# Substitutions in a helical minibinder against a putative Fe-S oxidoreductase

Target, a putative Fe-S oxidoreductase from Cyanophyceae: MLELIDQINKIYRAIDQQIEVLQQASGLQCPSGCGKCCENPQVETTVLEVLPLALELVQRDEAEYWLEQAAHANHSGVCIFYQPDHLVAGNGRCGVYAWRPSLCRLFGFASITNKHGQSELAACKIHKQTMPEVLATLPIELAPNFSDYSMQLRNLNPDQSDLLPINTAMAIAINKVGLLRDYQDY

Starting binder, 65 residues: SRRERFREAREEVADEAGGLAESVLHQARFIMIAEGYDDDDDDDDDEEDVEDFVATLRAYIAARQ

Structure prediction before any mutation:
């Protein structure tokens, strides 16, 4: 478990480093306080990708609290860690930013292969609205490819890499890590 | 619903992809969120968007063969 989480975190550091290189070269960045992508109720991830977050929550003695939050949300919908800004609609923050799965790190900064076979940035609506000149001159070769990183993660443990709603994946991950801690405490 | 239609399409393309099936599923989930295909706003242009989505996934498969 701990060695797997260390391997996951190495991949997350590689993602973050590549995004930083892209941002330095292009100026692409999210507006301060933007929560638009976190408001999406359809985010999917894998149990594997949220194991680092689950370990952190168990170590904080917060496992039972977040299992209850996931159950209250019926294991679906908007991520239970999203903290909307009560003063500014559409603004908010991720309460667990450092432990985000791959999609949450890559959204707005990753390339795709378009229908013509060419690489292009999958820019979010906010980037399209606020930074059209940055997008027009963006060095696409510096943008991370989403599937390259997501498949690196899957290859660490395919059995935990089915796509699930984020609140479902999170509840399963917390239970797995929490069970291992209880077993060790014997 | 729009989301169900796109999820069905991604499953169909993944089933046709053979050894790339899992890679297609991961690419598709990213495209659905990035392009807003998973939004249930129910616009009348869904069929054209589904065709573009499938074409994008097939281009992805072709690039990996």
């Amino acid at each position: 478990m701990l060695e797997l989480i260390d391997q996951i975190n190495k991949i997350y550091r590689a993602i973050d480093q590549q995004i930083e290189v892209l941002q330095q070269a292009s100026g692409l960045q999210c507006p301060s306080g933007c929560g638009k992508c976190c408001e999406n109720p359809q985010v999917e991830t894998t149990v594997l990708e949220v194991l680092p977050l689950a370990l952190e929550l168990v170590q904080r003695d917060e496992a039972e609290y977040w299992l209850e939050q996931a159950a209250h949300a019926n294991h679906s919908g908007v991520c239970i860690f999203y903290q909307p800004d009560h003063l500014v609609a559409g603004n908010g923050r991720c309460g667990v930013y450092a432990w985000r799965p791959s999609l949450c790190r890559l959204f707005g900064f990753a390339s795709i292969t378009n229908k013509h076979g060419q690489s292009e940035l999958a820019a979010c609506k906010i980037h399209k609205q606020t930074m059209p000149e940055v997008l027009a001159t963006l060095p696409i070769e510096l943008a991370p490819n989403f599937s390259d990183y997501s498949m690196q993660l899957r290859n660490l443990n395919p059995d935990q890499s089915d796509l699930l709603p984020i609140n479902t994946a999170m509840a399963i991950a917390i239970n797995k890590v929490g069970l291992l801690r209880d077993y060790q405490d014997y | 619903s729009r989301r169900e239609r796109f999820r069905e399409a991604r499953e169909e393309v993944a089933d046709e992809a053979g050894g790339l099936a899992e890679s297609v599923l991961h690419q598709a989930r990213f495209i659905m969120i990035a392009e807003g295909y998973d939004d249930d706003d129910d616009d009348d242009d869904d069929e054209e968007d589904v065709e573009d989505f499938v074409a994008t996934l097939r281009a992805y498969i072709a690039a990996r063969q």

The site centred on a hydrophobic patch formed by target L103, F107, A110, I112, A122 and F146, bordered by polar residues such as Q42, E44, K115 and R154. The binder's second helix lay across the patch, with the first and third helices reaching the edges. All structures and binding effects here, however plausible, were computed rather than measured.

## Trial 1: R10Q/F30E

Variant R10Q/F30E behaved as a severely compromised binder in the predictions, with no reliable placement on the target. Binder R10 had formed a salt bridge with target E44, and F30 had sat in the hydrophobic patch. Burying a carboxylate there would be costly, although either substitution could have contributed.

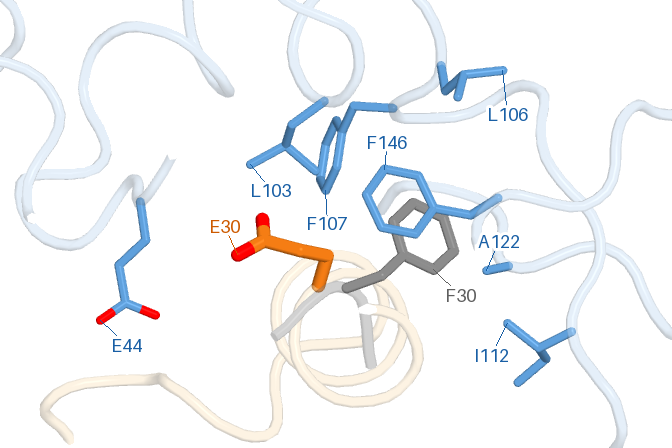
F30E laid onto the earlier pose, with the old side chain gray, the new one orange and target residues, including L103, I112 and F146, blue. In every panel, a dashed line is a polar contact in that particular model; the discussion ignores those that don't recur across predictions.

## Trial 2: R29V/A55Y/Y60H

The predicted call for R29V/A55Y/Y60H was little change in binding. Binder R29 had hydrogen-bonded to the target's E44 backbone, paired with E49 and touched F146 and L163; valine only rested against E44. H60 lost the hydrogen bond to target S147, while Y55 made fuller contact with K115, so gains may have offset losses.

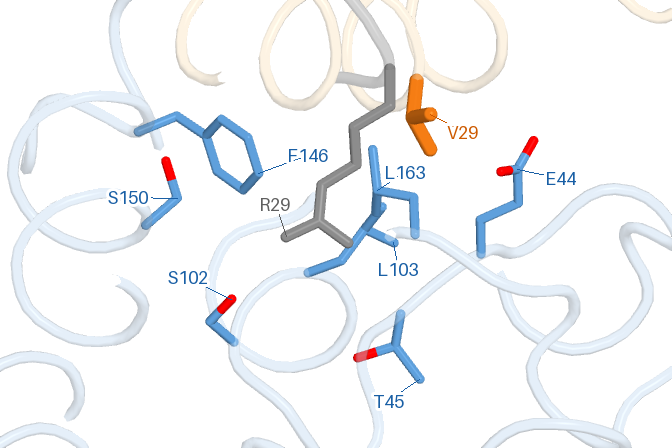
R29V near target E44, F146 and L163.

## Trial 3: E35K/A55T/A59V

The modelled binding of E35K/A55T/A59V was far weaker than that of the running best, and no trustworthy pose emerged. Lysine should have relieved binder E35's repulsion with target E120, but may have met nearby K125 and K128. The branched replacements for both alanines could also have crowded target K115.

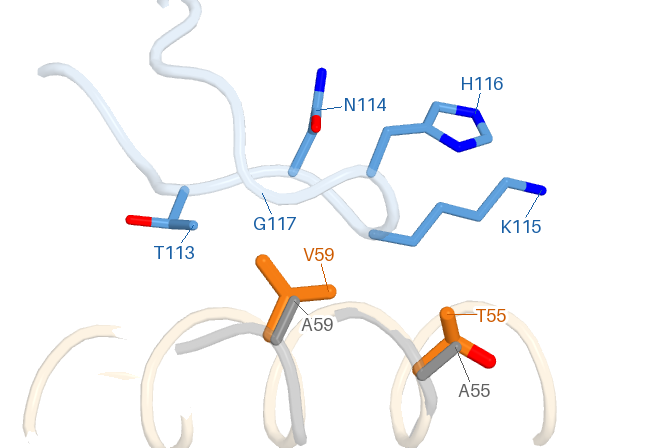
A59V and A55T laid onto the earlier pose near target N114 and K115.

## Trial 4: R29H/D39E

The predicted affinity of R29H/D39E rose far above the running best, and both substitutions were carried forward. Binder H29 gave up the E49 salt bridge but kept the E44 backbone hydrogen bond, nestling against target V43, E44 and L163. In the binder's loop, the longer E39 formed a salt bridge with target K125, where aspartate had made no lasting contact. Either could explain the gain.

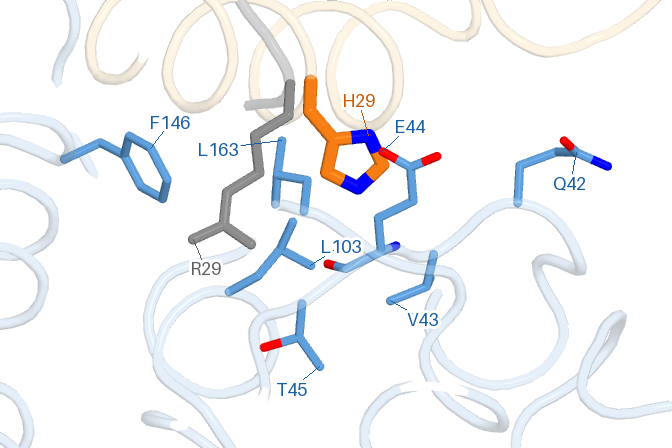
R29H beside target V43, E44 and L163.

## Trial 5: H29F/I33W/T56S

Modeling suggested that, upon H29F/I33W/T56S, the binder retained its affinity in a shifted pose. F29 lost the backbone hydrogen bond but reached target L103 and F146. W33 spread across N40, V43, L103 and F107, and S56 hydrogen-bonded to the target's T113 backbone. The extra bulk brought no net benefit, so the running best stood.

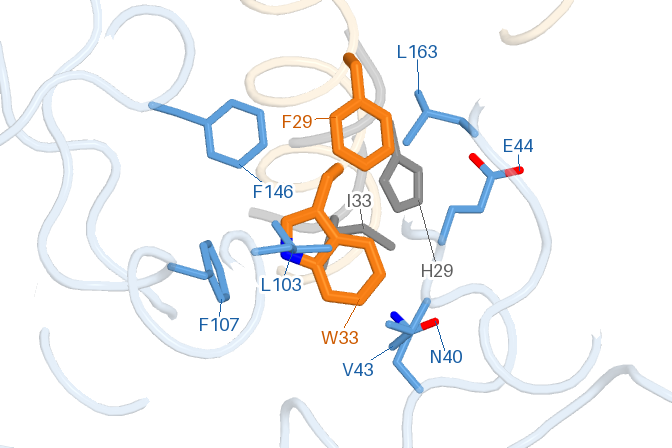
H29F and I33W near target V43, L103 and F107.

## Trial 6: L25V/H29L/D38I

Variant L25V/H29L/D38I was predicted to be a badly compromised binder, without a dependable pose. Binder L25 had only grazed target L163. The other substitutions removed the groups that hydrogen-bonded to the target's E44 backbone and N40, though the cause could not be isolated.

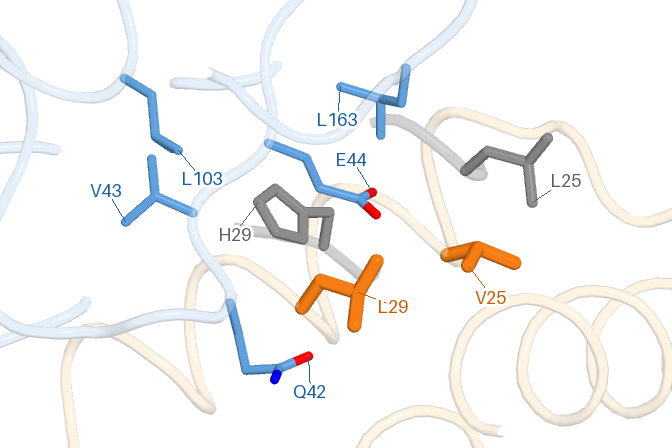
H29L and L25V near target E44 and L163.

## Trial 7: F30I/T56I

For F30I/T56I, the predicted call was sharply reduced binding. Binder F30 had spanned target L103, L106, F107, A110, I112, A122 and F146, whereas isoleucine reached only F146. Position 56 also moved its contact from target N114 to K115. Probably the shorter, branched residue at 30 left the patch underfilled.

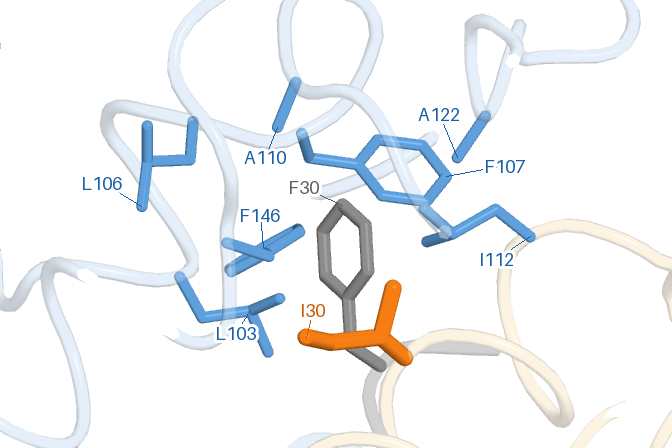
F30I among target L103, I112 and F146.

## Trial 8: R10I/L25V/F30M

The computed binding of R10I/L25V/F30M was weaker than that of the running best. Binder M30 retained target L103, L106, F107 and F146 but lost A110, I112 and A122, suggesting that a flexible chain only partly replaced the ring. I10 also forfeited the E44 salt bridge, while V25 remained peripheral.

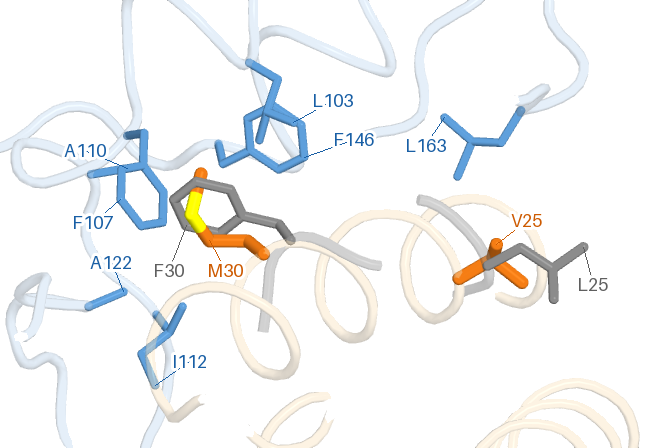
F30M and L25V near target L103, F146 and L163.

## Trial 9: R3H/F30I/Y60L

The affinity of R3H/F30I/Y60L probably sank below the running best. Binder H3 added a hydrogen bond to target Q42, and L60 traded S147 for T113. I30 reached L103, A122 and F146 this time, which may explain a milder loss than in trial 7, but still covered less than phenylalanine.

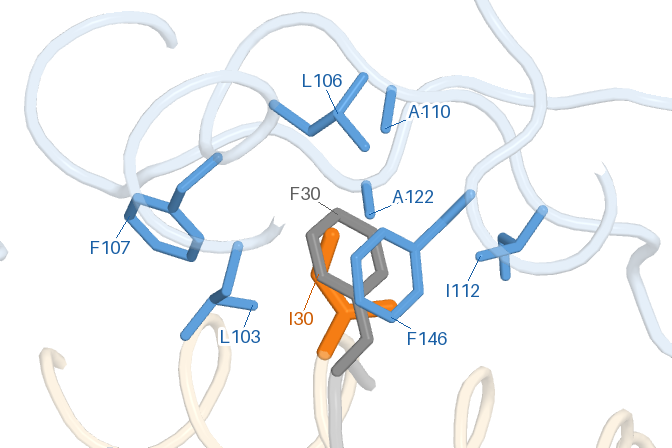
F30I beside target L103, A122 and F146.

## Trial 10: F30H/E35A/R64H

Modeling suggested that F30H/E35A/R64H cost the binder affinity. H30 kept target L103, A110 and F146, but a smaller, polar ring seemed a poorer match for the patch. The binder's salt bridges from E35 to K128 and from R64 to D148 also disappeared, so the cost may have been shared.

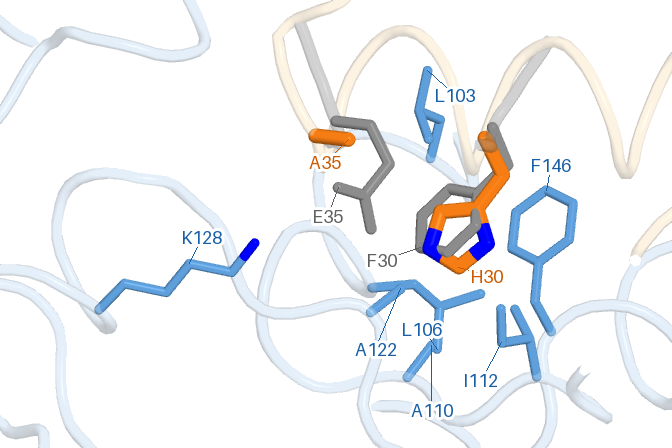
F30H and E35A near target L103, F146 and K128.

## Trial 11: R10H/A55D

Variant R10H/A55D behaved as a compromised binder in the model. Binder H10 did not replace arginine's salt bridge with target E44. D55 leaned against target K115, as alanine had, but formed no salt bridge to compensate.

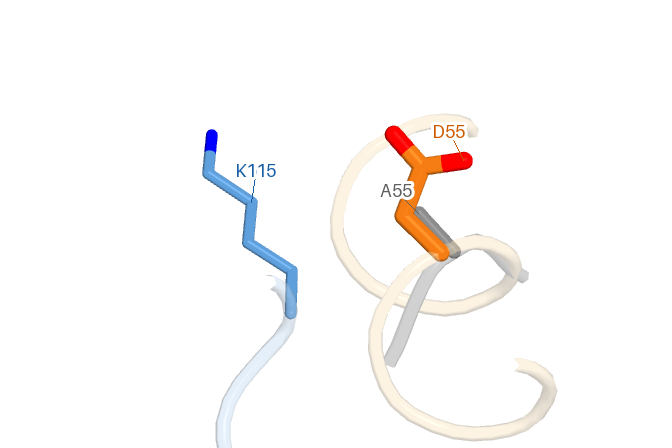
A55D beside target K115.

## Trial 12: E22G/H29Q

The predicted call on E22G/H29Q was reduced binding. Binder Q29 hydrogen-bonded to the backbone of target Q42 instead of E44 and lost V43. G22 removed a repulsion with target D162, but also most of the contact with R154, and glycine may have loosened the helix.

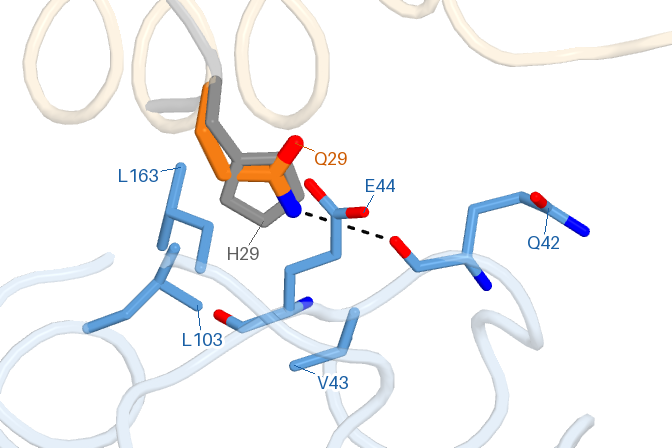
H29Q near target Q42, V43 and E44.

## Trial 13: S23V/Q27Y/H29Q

The modelled binding of S23V/Q27Y/H29Q was much weaker than that of the running best. Binder V23 gained contact with target M151, and Y27 engaged I112, S147 and the T113 backbone. Q29 kept the E44 hydrogen bond but lost V43 and L163, hinting that histidine's shape mattered. The contacts did not fully explain so large a drop.

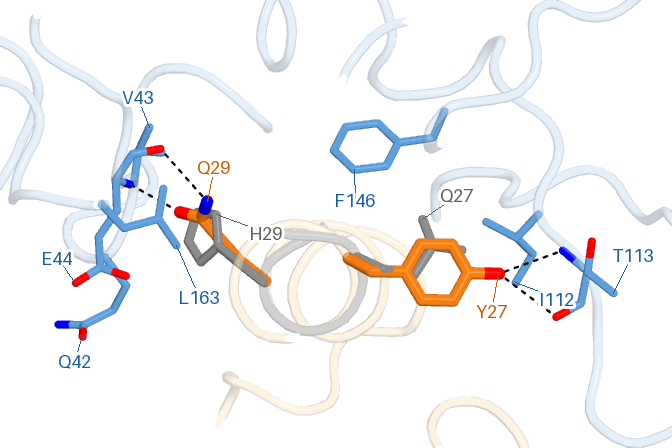
H29Q and Q27Y near target E44, I112 and T113.

## Trial 14: F30L/A34G

The predicted affinity of F30L/A34G sank far below the running best. Binder L30 held only target A122 and F146, leaving much of the patch uncovered. Position 34 made light contact before and after, although glycine may have destabilized the helix.

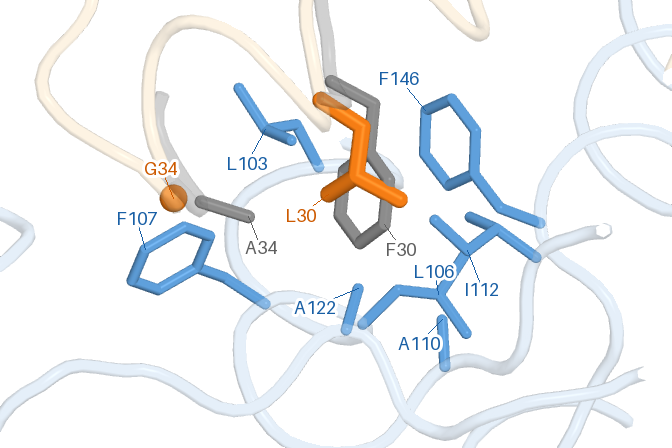
F30L and A34G near target F107, A122 and F146.

## Trial 15: L25N/D38L

Modeling suggested that the binder retained its affinity with L25N/D38L, so neither was kept. N25 skimmed target L163, as leucine had. L38 still touched target Q42 but lost the N40 hydrogen bond, which therefore looked dispensable.

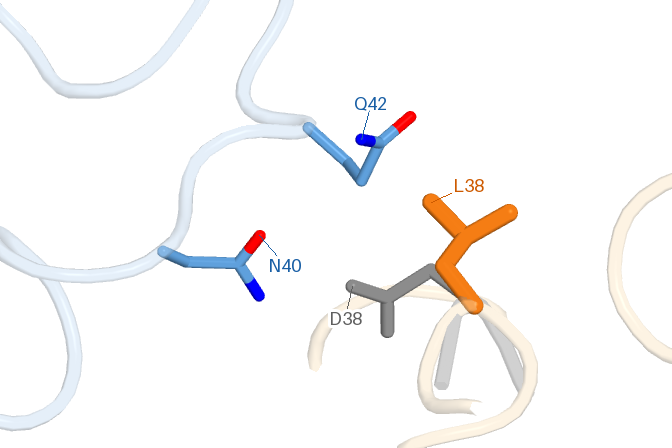
D38L beside target N40 and Q42.

## Trial 16: R10I/H26M

Variant R10I/H26M was a compromised binder by prediction. Binder M26 lay against target S150 and L163 but lost histidine's hydrogen bonds to S150 and the S161 backbone. With the R10 salt bridge to E44 also gone, lost polar contacts were a plausible cause.

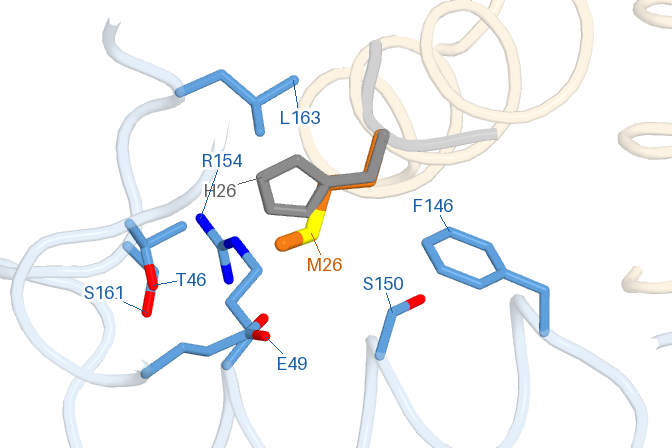
H26M near target S150, S161 and L163.

## Trial 17: E22A/Q27M/I33L

The predicted call for E22A/Q27M/I33L was enhanced binding, making it the running best. Binder A22 kept contact with target R154 without repelling D162. M27 settled against I112, which glutamine had only brushed, and L33 exchanged Q42 for V43 and L103 while keeping F107. Together they appeared to extend the hydrophobic seal around F30.

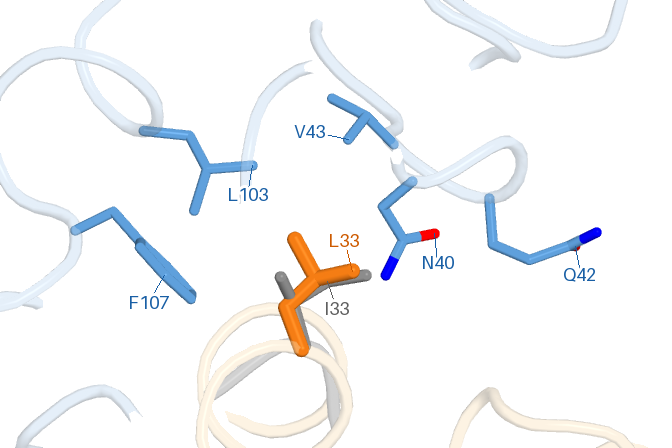
I33L beside target V43, L103 and F107.

## Trial 18: S23E/M27L

The computed binding of S23E/M27L was stronger than that of the running best, and both were kept. Where serine had just reached target M151, binder E23 hydrogen-bonded to S150 and lay along M151 and R154. L27 preserved the I112 contact with a less flexible side chain, so either may have helped.

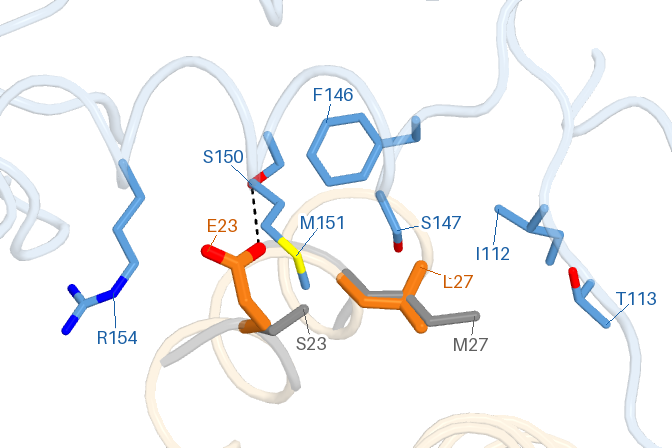
M27L and S23E near target I112, S150, M151 and R154.

## What this target wants from a binder

The best design overall carried E22A/S23E/Q27L/R29H/I33L/D39E and was predicted to bind far better than the start, with a confidently modelled interface.

Final binder: SRRERFREAREEVADEAGGLAAEVLHLAHFIMLAEGYDEDDDDDDDEEDVEDFVATLRAYIAARQ

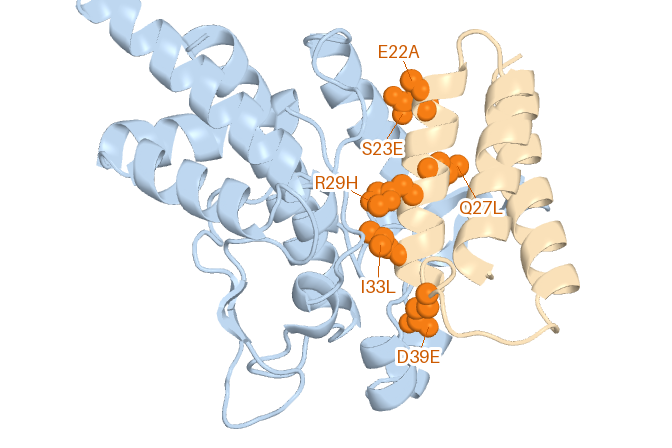
The final complex, with the target pale blue, the binder pale orange and side chains differing from the start as orange spheres.

The predictions favored phenylalanine at binder position 30, filling the patch around target L103, I112 and F146, flanked by leucines at 27 and 33. Every variant that replaced F30 fared worse, though each carried other substitutions too. At the patch's border, they favored histidines at 26 and 29, combining packing with hydrogen bonds to target S150 and the S161 and E44 backbones; phenylalanine at 29 was tolerated in one combination.

Farther out, the preferred designs had alanine at binder 22, glutamate at 23, and acidic residues at 35, 39 and 52 facing target K128, K125 and K115. Keeping binder R10 looked prudent, although its salt bridge was absent from the final interface. The predictions argued against smaller or polar residues at 30, glutamine at 29 and glycine in the second helix, and bulkier aromatics at 29 and 33 offered no gain.